The starting design is an antibody Fv directed at a DUF3617 family protein from Methylobacteriaceae, or possibly one domain of it. All structures and binding outcomes here come from computation, not experiment.

Target: MLSSHGYSATITSLTGADTNSASMTGRVTREDAKEECERNSSNGEGLKPKALRACVEGTMKVEVGKSYGATADCAARSINASFGGRFMVQSDGAGSVRILDSKRQDLGGSTASGAPSIEDQFGKLCPATFERLKRKRT

Starting design: VH: EVQLVQSGAEVKKPGASVKVSCKASGFTINSYSMHWVRQRPGQGLEWIGWINTYVKVTMFDPKFQGKARITVDASISTAYLELSRLRSDDTAVYYCSRLDSEYWGQGTLVTVSS VL: AVVMTQTPLSLPVTLGQPASISCKSSQSLKDGDGDTQLNWFQQRPGQSPKRLIYLASKRASGVPDRFSGSGSGTDFTLKISRVEAEDLGVYYCWQDLQPPYTFGQGTKLEIK

The two are predicted to dock like this:
């Protein structure tokens, strides 16, 4: 989830994964927009074809020309998120991670905090490190 | 009980492709990375690549880049290794493995001969 | 890529005697927590590999205590305090610090 709006973005480059200089860029594709539009359908029936096309075109109008980037130091467990800010990633000791801000405060798990997007970005930049953090138990 | 069960042996001609399956049971395949490892006759283990199924990232040893493809179909709990442009020196046993733990598939022999 | 070098490649042994296998990495395997991402695998004839040691020194579940791992940084050792017949096979070190993840060449443990 490289977009600040929580959209999935397709990775266009990924270098230095699991190193102290991991970097990625991505862009929202029409397929990403379609997937997001389908996820947001109400009442479980999905969007009608015309409404789906309008949702996708509206999304692409906003996302055209945008590139999203994130970087991490995987050894230090730090990430510069695509929407800005520097965060730390720690094991929660129970099969997941917690995200700390620059004041070492836990963001919690809410979507409004940005923590799910930071977790996804770190997992893409530092996939082996992320998997090791998730498996720690205390 | 965790199990990794692989598809059966394959015989291929040089230049063909092969797709080996690895069916997982006893765990959610999207929660764990899946590795592929090969062992040529009389030789050691070679890491081919991995899929991190949680974040959907694949990585390969450089000698398999562009030759190997790794995918997962979570609806049937199955990982796949596809190898293209097979050569006789691709003859090997191919393993899937959850290398974060002790689970390995039984291996799949792929024989490439004219 | 991190290169893993095992010595010896063949190790003749006498049952009941100790055995020692060396593995060297081309760079440090220490991660950001100070844990060392080095594993040892055993492959008995005709079987899939099995993990013996993780984090350089921790025994995997069900592994007898005659197996021990040691080392840090770039130099690692697997020891078997008293070799038993079931220990014959090939031993591999493997690093999982960073992709591409790499095996050593293997050390074949065989009767003198």
């Amino acid at each position: 989830m490289l977009s600040s709006h929580g959209y999935s973005a397709t990775i266009t480059s990924l270098t230095g994964a699991d190193t102290n200089s991991a970097s990625m860029t991505g862009r929202v594709t029409r397929e990403d927009a379609k997937e997001e539009c389908e996820r947001n359908s109400s009442n479980g029936e999905g969007l009608k074809p015309k409404a789906l096309r309008a949702c996708v075109e509206g999304t692409m109008k906003v996302e055209v020309g945008k590139s999203y980037g994130a970087t991490a130091d995987c050894a230090a467990r730090s990430i510069n998120a695509s929407f800005g800010g520097r965060f730390m990633v720690q094991s929660d000791g129970a099969g997941s991670v917690r995200i700390l801000d620059s004041k070492r405060q836990d963001l919690g798990g809410s979507t409004a905090s940005g923590a799910p997007s930071i977790e996804d970005q770190f997992g893409k930049l530092c996939p082996a490190t992320f998997e090791r953090l998730k498996r720690k138990r205390t | 009980e965790v199990q990794l069960v692989q598809s059966g042996a394959e015989v291929k001609k040089p230049g063909a492709s092969v797709k080996v399956s690895c069916k997982a049971s006893g765990f959610t395949i999207n929660s764990y990375s899946m590795h592929w490892v090969r062992q040529r006759p009389g030789q050691g283990l070679e890491w081919i690549g991995w899929i991190n199924t949680y974040v959907k990232v694949t990585m390969f040893d450089p000698k398999f880049q562009g030759k190997a493809r790794i995918t997962v179909d979570a609806s049937i709990s199955t990982a796949y290794l596809e190898l293209s442009r097979l050569r006789s020196d691709d003859t090997a046993v191919y393993y899937c493995s959850r290398l974060d733990s002790e689970y390995w598939g039984q291996g799949t022999l792929v024989t490439v001969s004219s | 890529a991190v290169v893993m070098t095992q010595t010896p490649l063949s190790l003749p042994v006498t049952l009941g005697q100790p055995a020692s296998i060396s593995c060297k990495s081309s760079q440090s395997l220490k991660d950001g927590d100070g844990d060392t991402q080095l594993n040892w695998f055993q492959q008995r004839p005709g079987q899939s590999p099995k993990r013996l040691i993780y984090l350089a020194s921790k025994r995997a579940s069900g592994v007898p205590d005659r197996f021990s791992g040691s080392g840090s940084g770039t130099d690692f050792t697997l020891k078997i305090s008293r070799v038993e017949a079931e220990d014959l096979g090939v031993y591999y070190c493997w690093q999982d610090l960073q992709p591409p993840y790499t095996f050593g060449q293997g050390t074949k443990l065989e009767i003198k």

Numbering is sequential along each chain. Binder residues are marked VH or VL, and unmarked residues belong to the target.

The Fv sits mainly on a helical stretch near the target's C-terminus. CDR-H2 supplies most of the packing: VH W50 lies against P127 and A128, VH N52 against P127, and VH Y54 against F130, while VH V55 and VH V57 cover K124. The rest is largely polar. VH S33 hydrogen-bonds to E131, and VH D100 pairs with R135 but also sits near the like-charged E131. In CDR-L1, VL D31 forms a salt bridge with R132, VL D33 with R77 and K136, and VL D35 with K136.

## Variant 1: arginine facing E131

Introducing VH S33R + VL D31S + VL P99L greatly decreases predicted affinity. The substitutions replace the hydroxyl that bonds to E131, the carboxylate paired with R132 and the proline resting on D18. Arginine could in principle pair with E131, but may be too long for the space. No reliable pose emerges, so the new contacts are unknown.

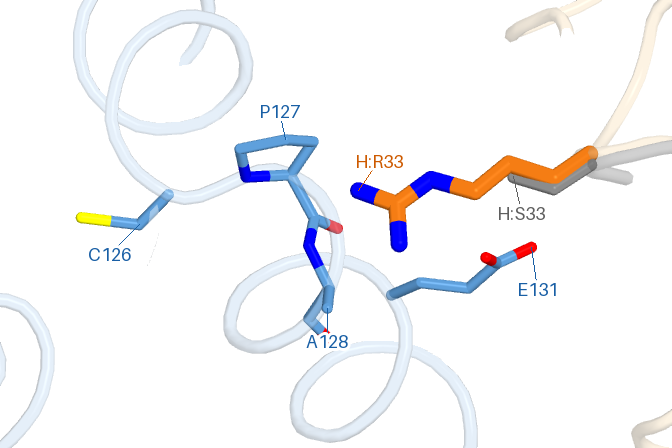
VH S33R overlaid on the earlier pose near P127, A128 and E131, with the old side chain gray, the new one orange and target residues blue. In every panel, a dashed line is a polar contact in that particular model; only those that persist from model to model count as bonds in the text.

## Variant 2: two asparagines and a phenylalanine

VH Y54F + VH V55N + VH D100N, when placed in the running best, shifts modelled binding very unfavorably. The ring that met F130 survives, but the valine against G123 and K124 turns polar, and the charge paired with R135 disappears. These losses may outweigh any relief of repulsion near E131, though the variant cannot be placed with confidence.

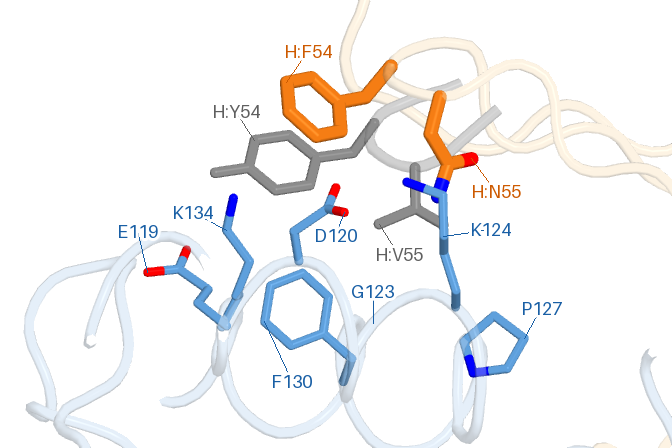
VH Y54F + VH V55N overlaid on the earlier pose near G123, K124 and F130.

## Variant 3: longer side chains in CDR-H2 and CDR-L1

The expected effect of VH V55L + VL G32F + VL D35E on affinity is detrimental. Two substitutions keep their chemistry but add length, against G123 and K124 on one side and K136 on the other. The third puts a ring where glycine only grazes A75. Crowding or loop strain is plausible, but the pose is too uncertain to tell.

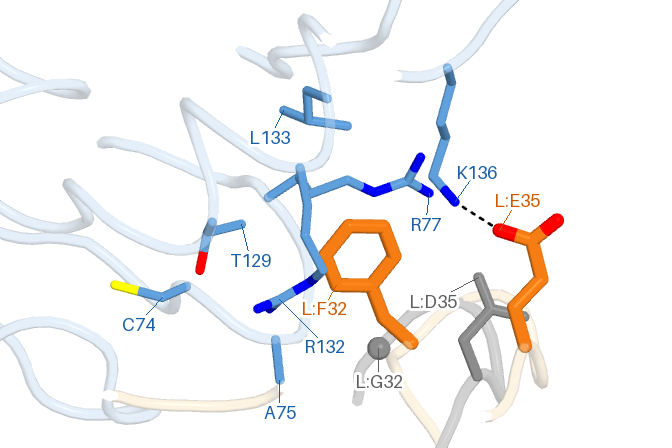
VL G32F + VL D35E beside A75, R77 and K136.

## Variant 4: lysine facing E131

Here VH S33K + VH M59Q + VL Y101I sharply lowers predicted binding. A long cation again replaces the serine bonded to E131, while the side chains packed against A17 and A128 also change. Without a dependable pose, the damage cannot be traced to any one contact.

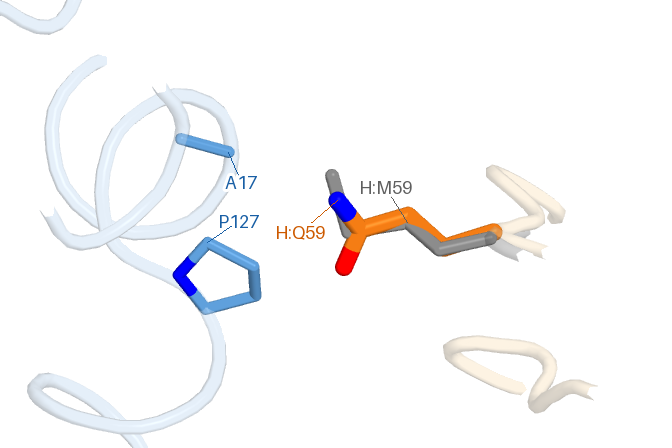
VH M59Q overlaid on the earlier pose near A17 and P127.

## Variant 5: a leucine and two tyrosines

VH S33L + VH V55Y + VL G32Y appears, by prediction, to compromise binding severely. Leucine cannot reproduce the side-chain hydrogen bond to E131, and the tyrosines add considerable bulk near G123, K124 and A75. The complex is not confidently modelled, so poor fit remains an inference.

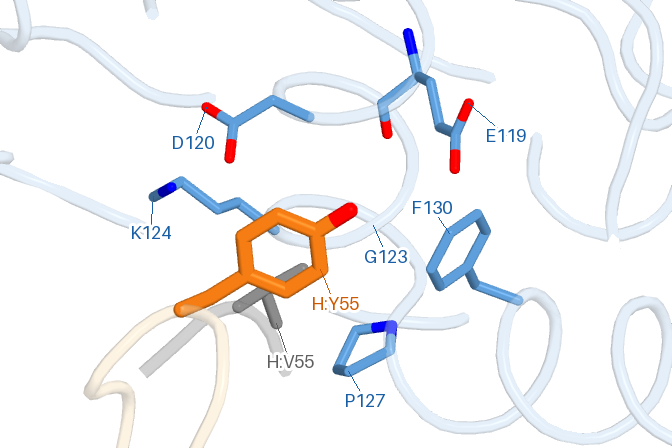
VH V55Y overlaid on the earlier pose near G123, K124 and F130.

## Variant 6: aromatic rings in VH

The VH V55H + VH V57W + VH D100Y change badly hurts computed binding. Rings replace both compact valines over K124, and tyrosine cannot keep the salt bridge to R135. Again there is no trustworthy pose. Every replacement of VH V55 accompanies a loss, which suggests valine suits the site, although none is tested alone.

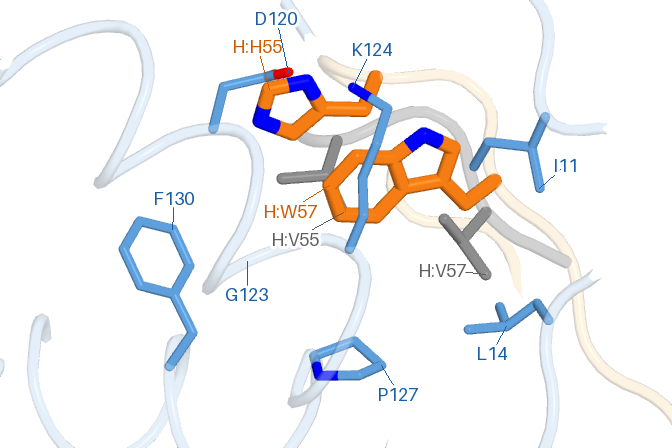
VH V57W + VH V55H overlaid on the earlier pose near L14, G123 and K124.

## Variant 7: rings beside P127 and E131

Introducing VH S33H + VH N52Y + VL D35Q greatly decreases expected affinity. Larger side chains take over the contacts with E131 and P127, and the partner of K136 loses its charge. Bulk may hold the Fv off the helical surface, but no clear pose confirms this. The starting design remains the running best.

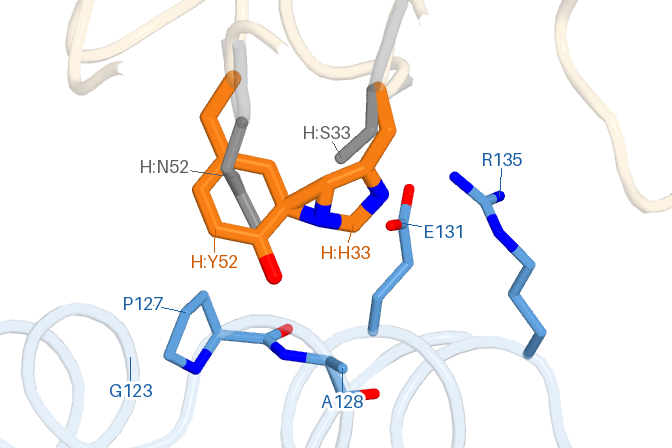
VH N52Y + VH S33H overlaid on the earlier pose near P127, A128 and E131.

## Variant 8: substitutions in CDR-H2 and CDR-L3

VH N52S + VH Y54E + VL D96L, when placed in the running best, shifts predicted binding favorably. The smaller VH S52 still packs against P127, and VH E54 trades ring packing on F130 for a salt bridge with K134. VL L96 keeps the hydrogen bond to R132, which runs through the backbone and needs no aspartate.

Nearby, VH Y32 gains a hydrogen bond to R135, VH L99 meets E131, and VH D100 no longer sits close to that glutamate. VH V57 moves from K124 to L14, and VH V55 leaves G123. Better charge matching is a likely contributor, though no substitution is isolated. All three are carried forward.

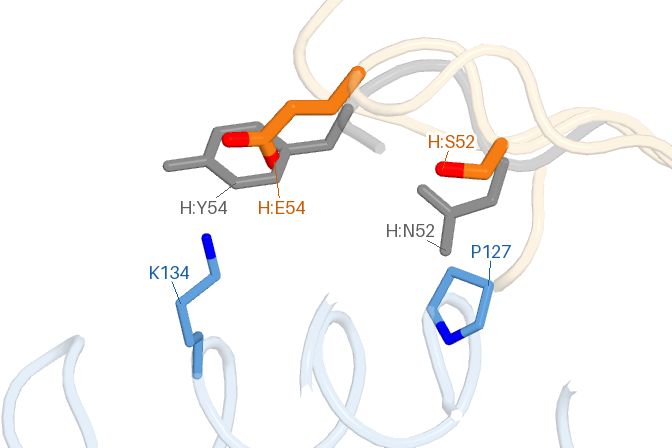
VH Y54E + VH N52S beside P127 and K134, with the old binder overlaid on the new pose.

## Variant 9: a glycine and two acids

The predicted effect of VH S33G + VL L96D + VL Q98E on affinity is detrimental. Glycine retains the backbone hydrogen bond to E131 but loses the one from the hydroxyl. The restored VL D96 adds packing and a salt bridge with R132, while VL E98, like the glutamine, only brushes D18, T19 and N20.

An extra salt bridge therefore does not guarantee improvement. The lost hydroxyl, or the cost of removing water from the aspartate, may outweigh it. The running best stays at variant 8.

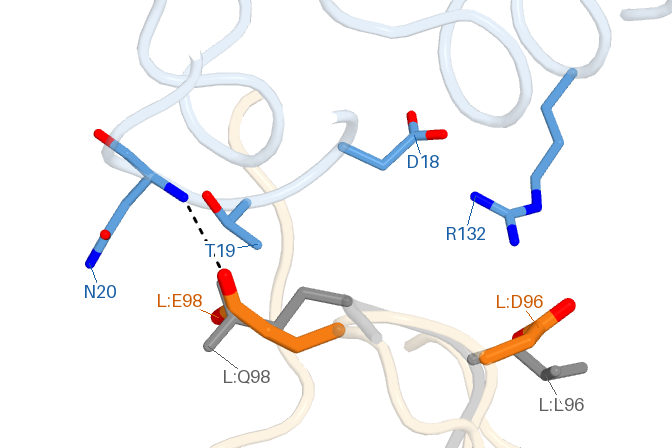
VL Q98E + VL L96D beside D18, T19, N20 and R132.

## Variant 10: asparagine, proline and serine

Here VH S52N + VH M59P + VL D33S steeply lowers modelled binding. Asparagine returns beside P127, proline replaces the methionine against A17, and serine removes a charge serving both R77 and K136. Losing that double salt bridge could be costly, as could proline's backbone constraint, but the new pose is unresolved.

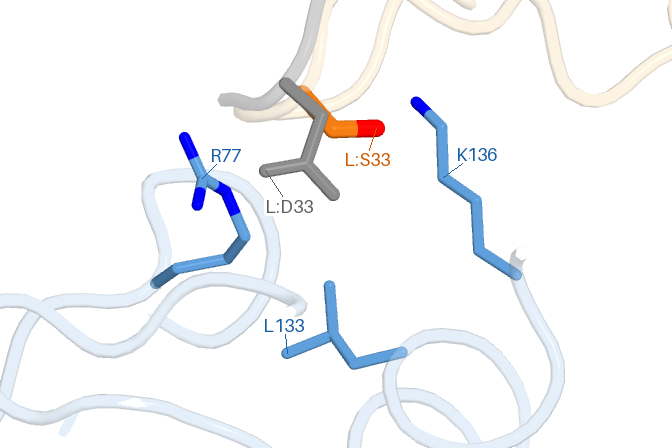
VL D33S beside R77, L133 and K136.

## Variant 11: a single CDR-L3 substitution

VL Y101L appears to boost binding in the prediction. In the running best the tyrosine only skims D18, A128 and R132, and leucine makes no steady target contact, so the benefit seems indirect. VH W50 gains D18, VH M59 gains G16 and VH L99 gains R132. Meanwhile VH W50 and VH V57 lose P127, and VH E54 loses its salt bridge. Removing the tyrosine may let neighboring side chains settle better. The substitution is carried forward.

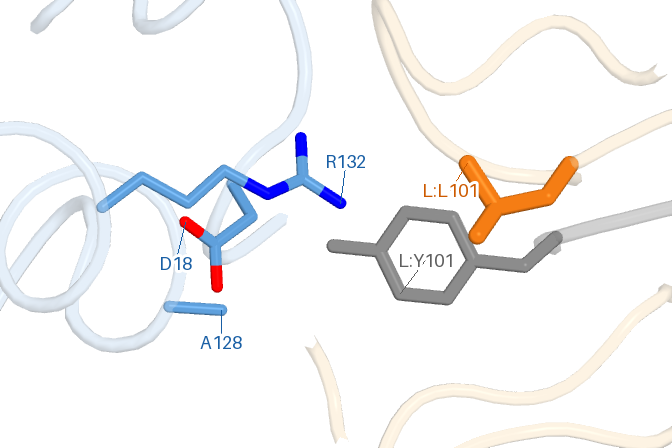
VL Y101L near D18, A128 and R132.

## Variant 12: two tyrosines and an isoleucine

The VH W50Y + VH V57I + VL D35Y change is predicted to hurt binding greatly. VH Y50 keeps A128 and hydrogen-bonds to D18 instead of packing against it. VH I57 adds K124 and P127 to its L14 contact, and VH E54 regains K134. VL Y35 still touches K136 but cannot form the salt bridge. The lost charge or the loss of tryptophan's broad face may explain why these gains fall short. None is kept.

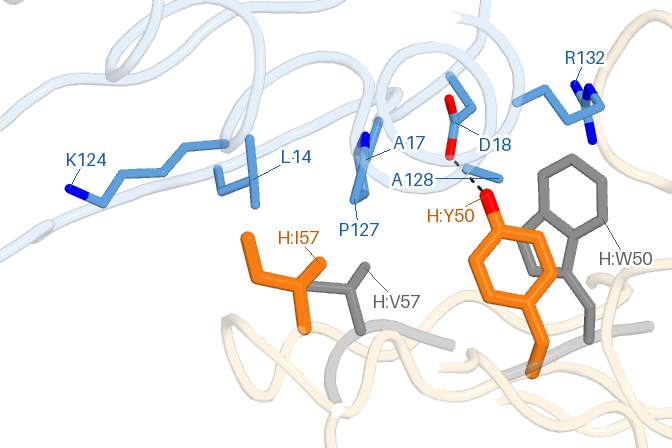
VH V57I + VH W50Y beside L14, D18, K124, P127 and A128.

## Variant 13: substitutions in both CDR3 loops

Introducing VH L99F + VL Q98E + VL L101F increases predicted affinity. VH F99 presents a larger surface to the same A128, E131 and R132, and VL F101 reaches A128, which leucine did not. VL E98 gives up the glutamine's packing and hydrogen bond at N20 and only grazes A17, D18 and T19.

The pose shifts: VH W50 moves from D18 back to P127, VH E54 pairs with K134 again, and VH V55 regains G123, while VH S52 leaves P127 and VH V57 leaves L14. Fuller nonpolar packing around A128 plausibly drives the gain. If so, the drawback of VL Y101 may be its hydroxyl rather than its ring. All three substitutions are carried forward.

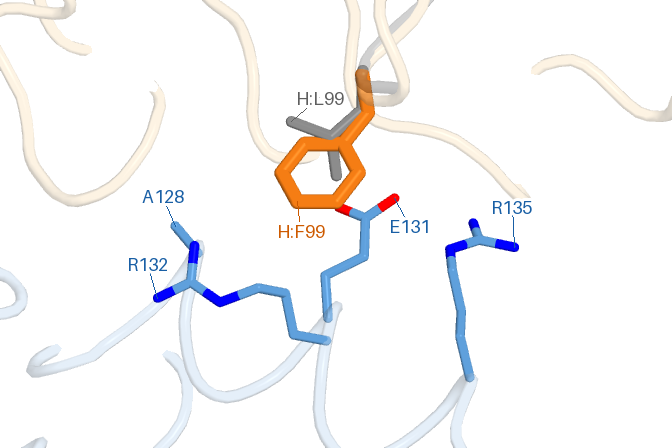
VH L99F beside A128, E131, R132 and R135, with the old binder overlaid on the new pose.

## Variant 14: the interface rim

VH S31E + VL K30V + VL A60D, when placed in the running best, leaves computed binding about where it was. VH E31 keeps the backbone hydrogen bond to R135 without adding a salt bridge, and neither VL position has a steady target contact before or after. The substitutions are not retained.

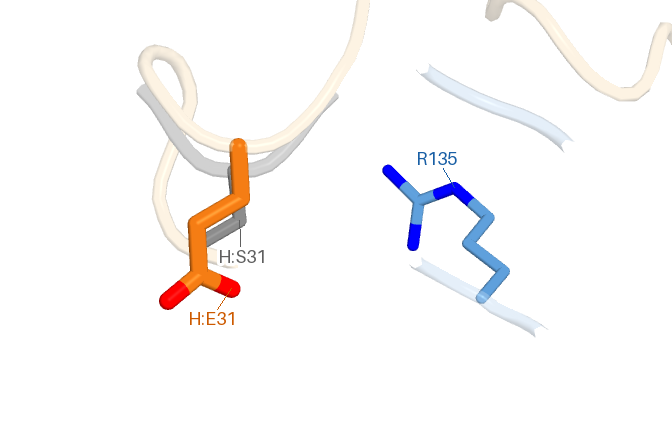
VH S31E beside R135.

## What the target wants

The best design overall is variant 13, predicted to bind far better than the start. It carries VH N52S + VH Y54E + VH L99F + VL D96L + VL Q98E + VL Y101F.

Final design: VH: EVQLVQSGAEVKKPGASVKVSCKASGFTINSYSMHWVRQRPGQGLEWIGWISTEVKVTMFDPKFQGKARITVDASISTAYLELSRLRSDDTAVYYCSRFDSEYWGQGTLVTVSS VL: AVVMTQTPLSLPVTLGQPASISCKSSQSLKDGDGDTQLNWFQQRPGQSPKRLIYLASKRASGVPDRFSGSGSGTDFTLKISRVEAEDLGVYYCWQLLEPPFTFGQGTKLEIK

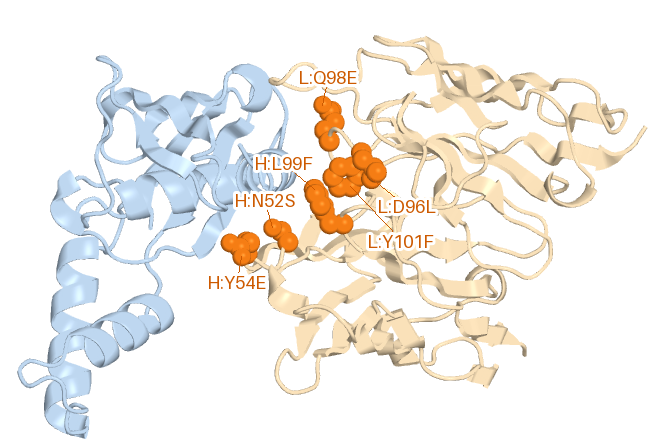
The final complex, with the target pale blue, the binder pale orange and side chains that differ from the start as orange spheres.

The predictions favor an aromatic center bordered by acids. VH W50, VH F99 and VL F101 surround the small A128, while VH V55, VH V57 and VH M59 extend the nonpolar packing over K124, P127 and F130. Carboxylates meet the target's basic residues: VH E54 at K134, VL D31 at R132, and VL D33 at R77 and K136. E131 is best served by the small hydroxyl side chain of VH S33. VH Y32 holds R135, with backbone hydrogen bonds from VH S31 to R135 and from VL L96 to R132.

They disfavor replacing VH S33, enlarging VH V55 or VL G32, and stripping charge from the CDR-L1 aspartates, and they show no clear reward for acids without a partner. These preferences are inferred from combined substitutions. Only the advantage of leucine over tyrosine at VL position 101 is tested alone.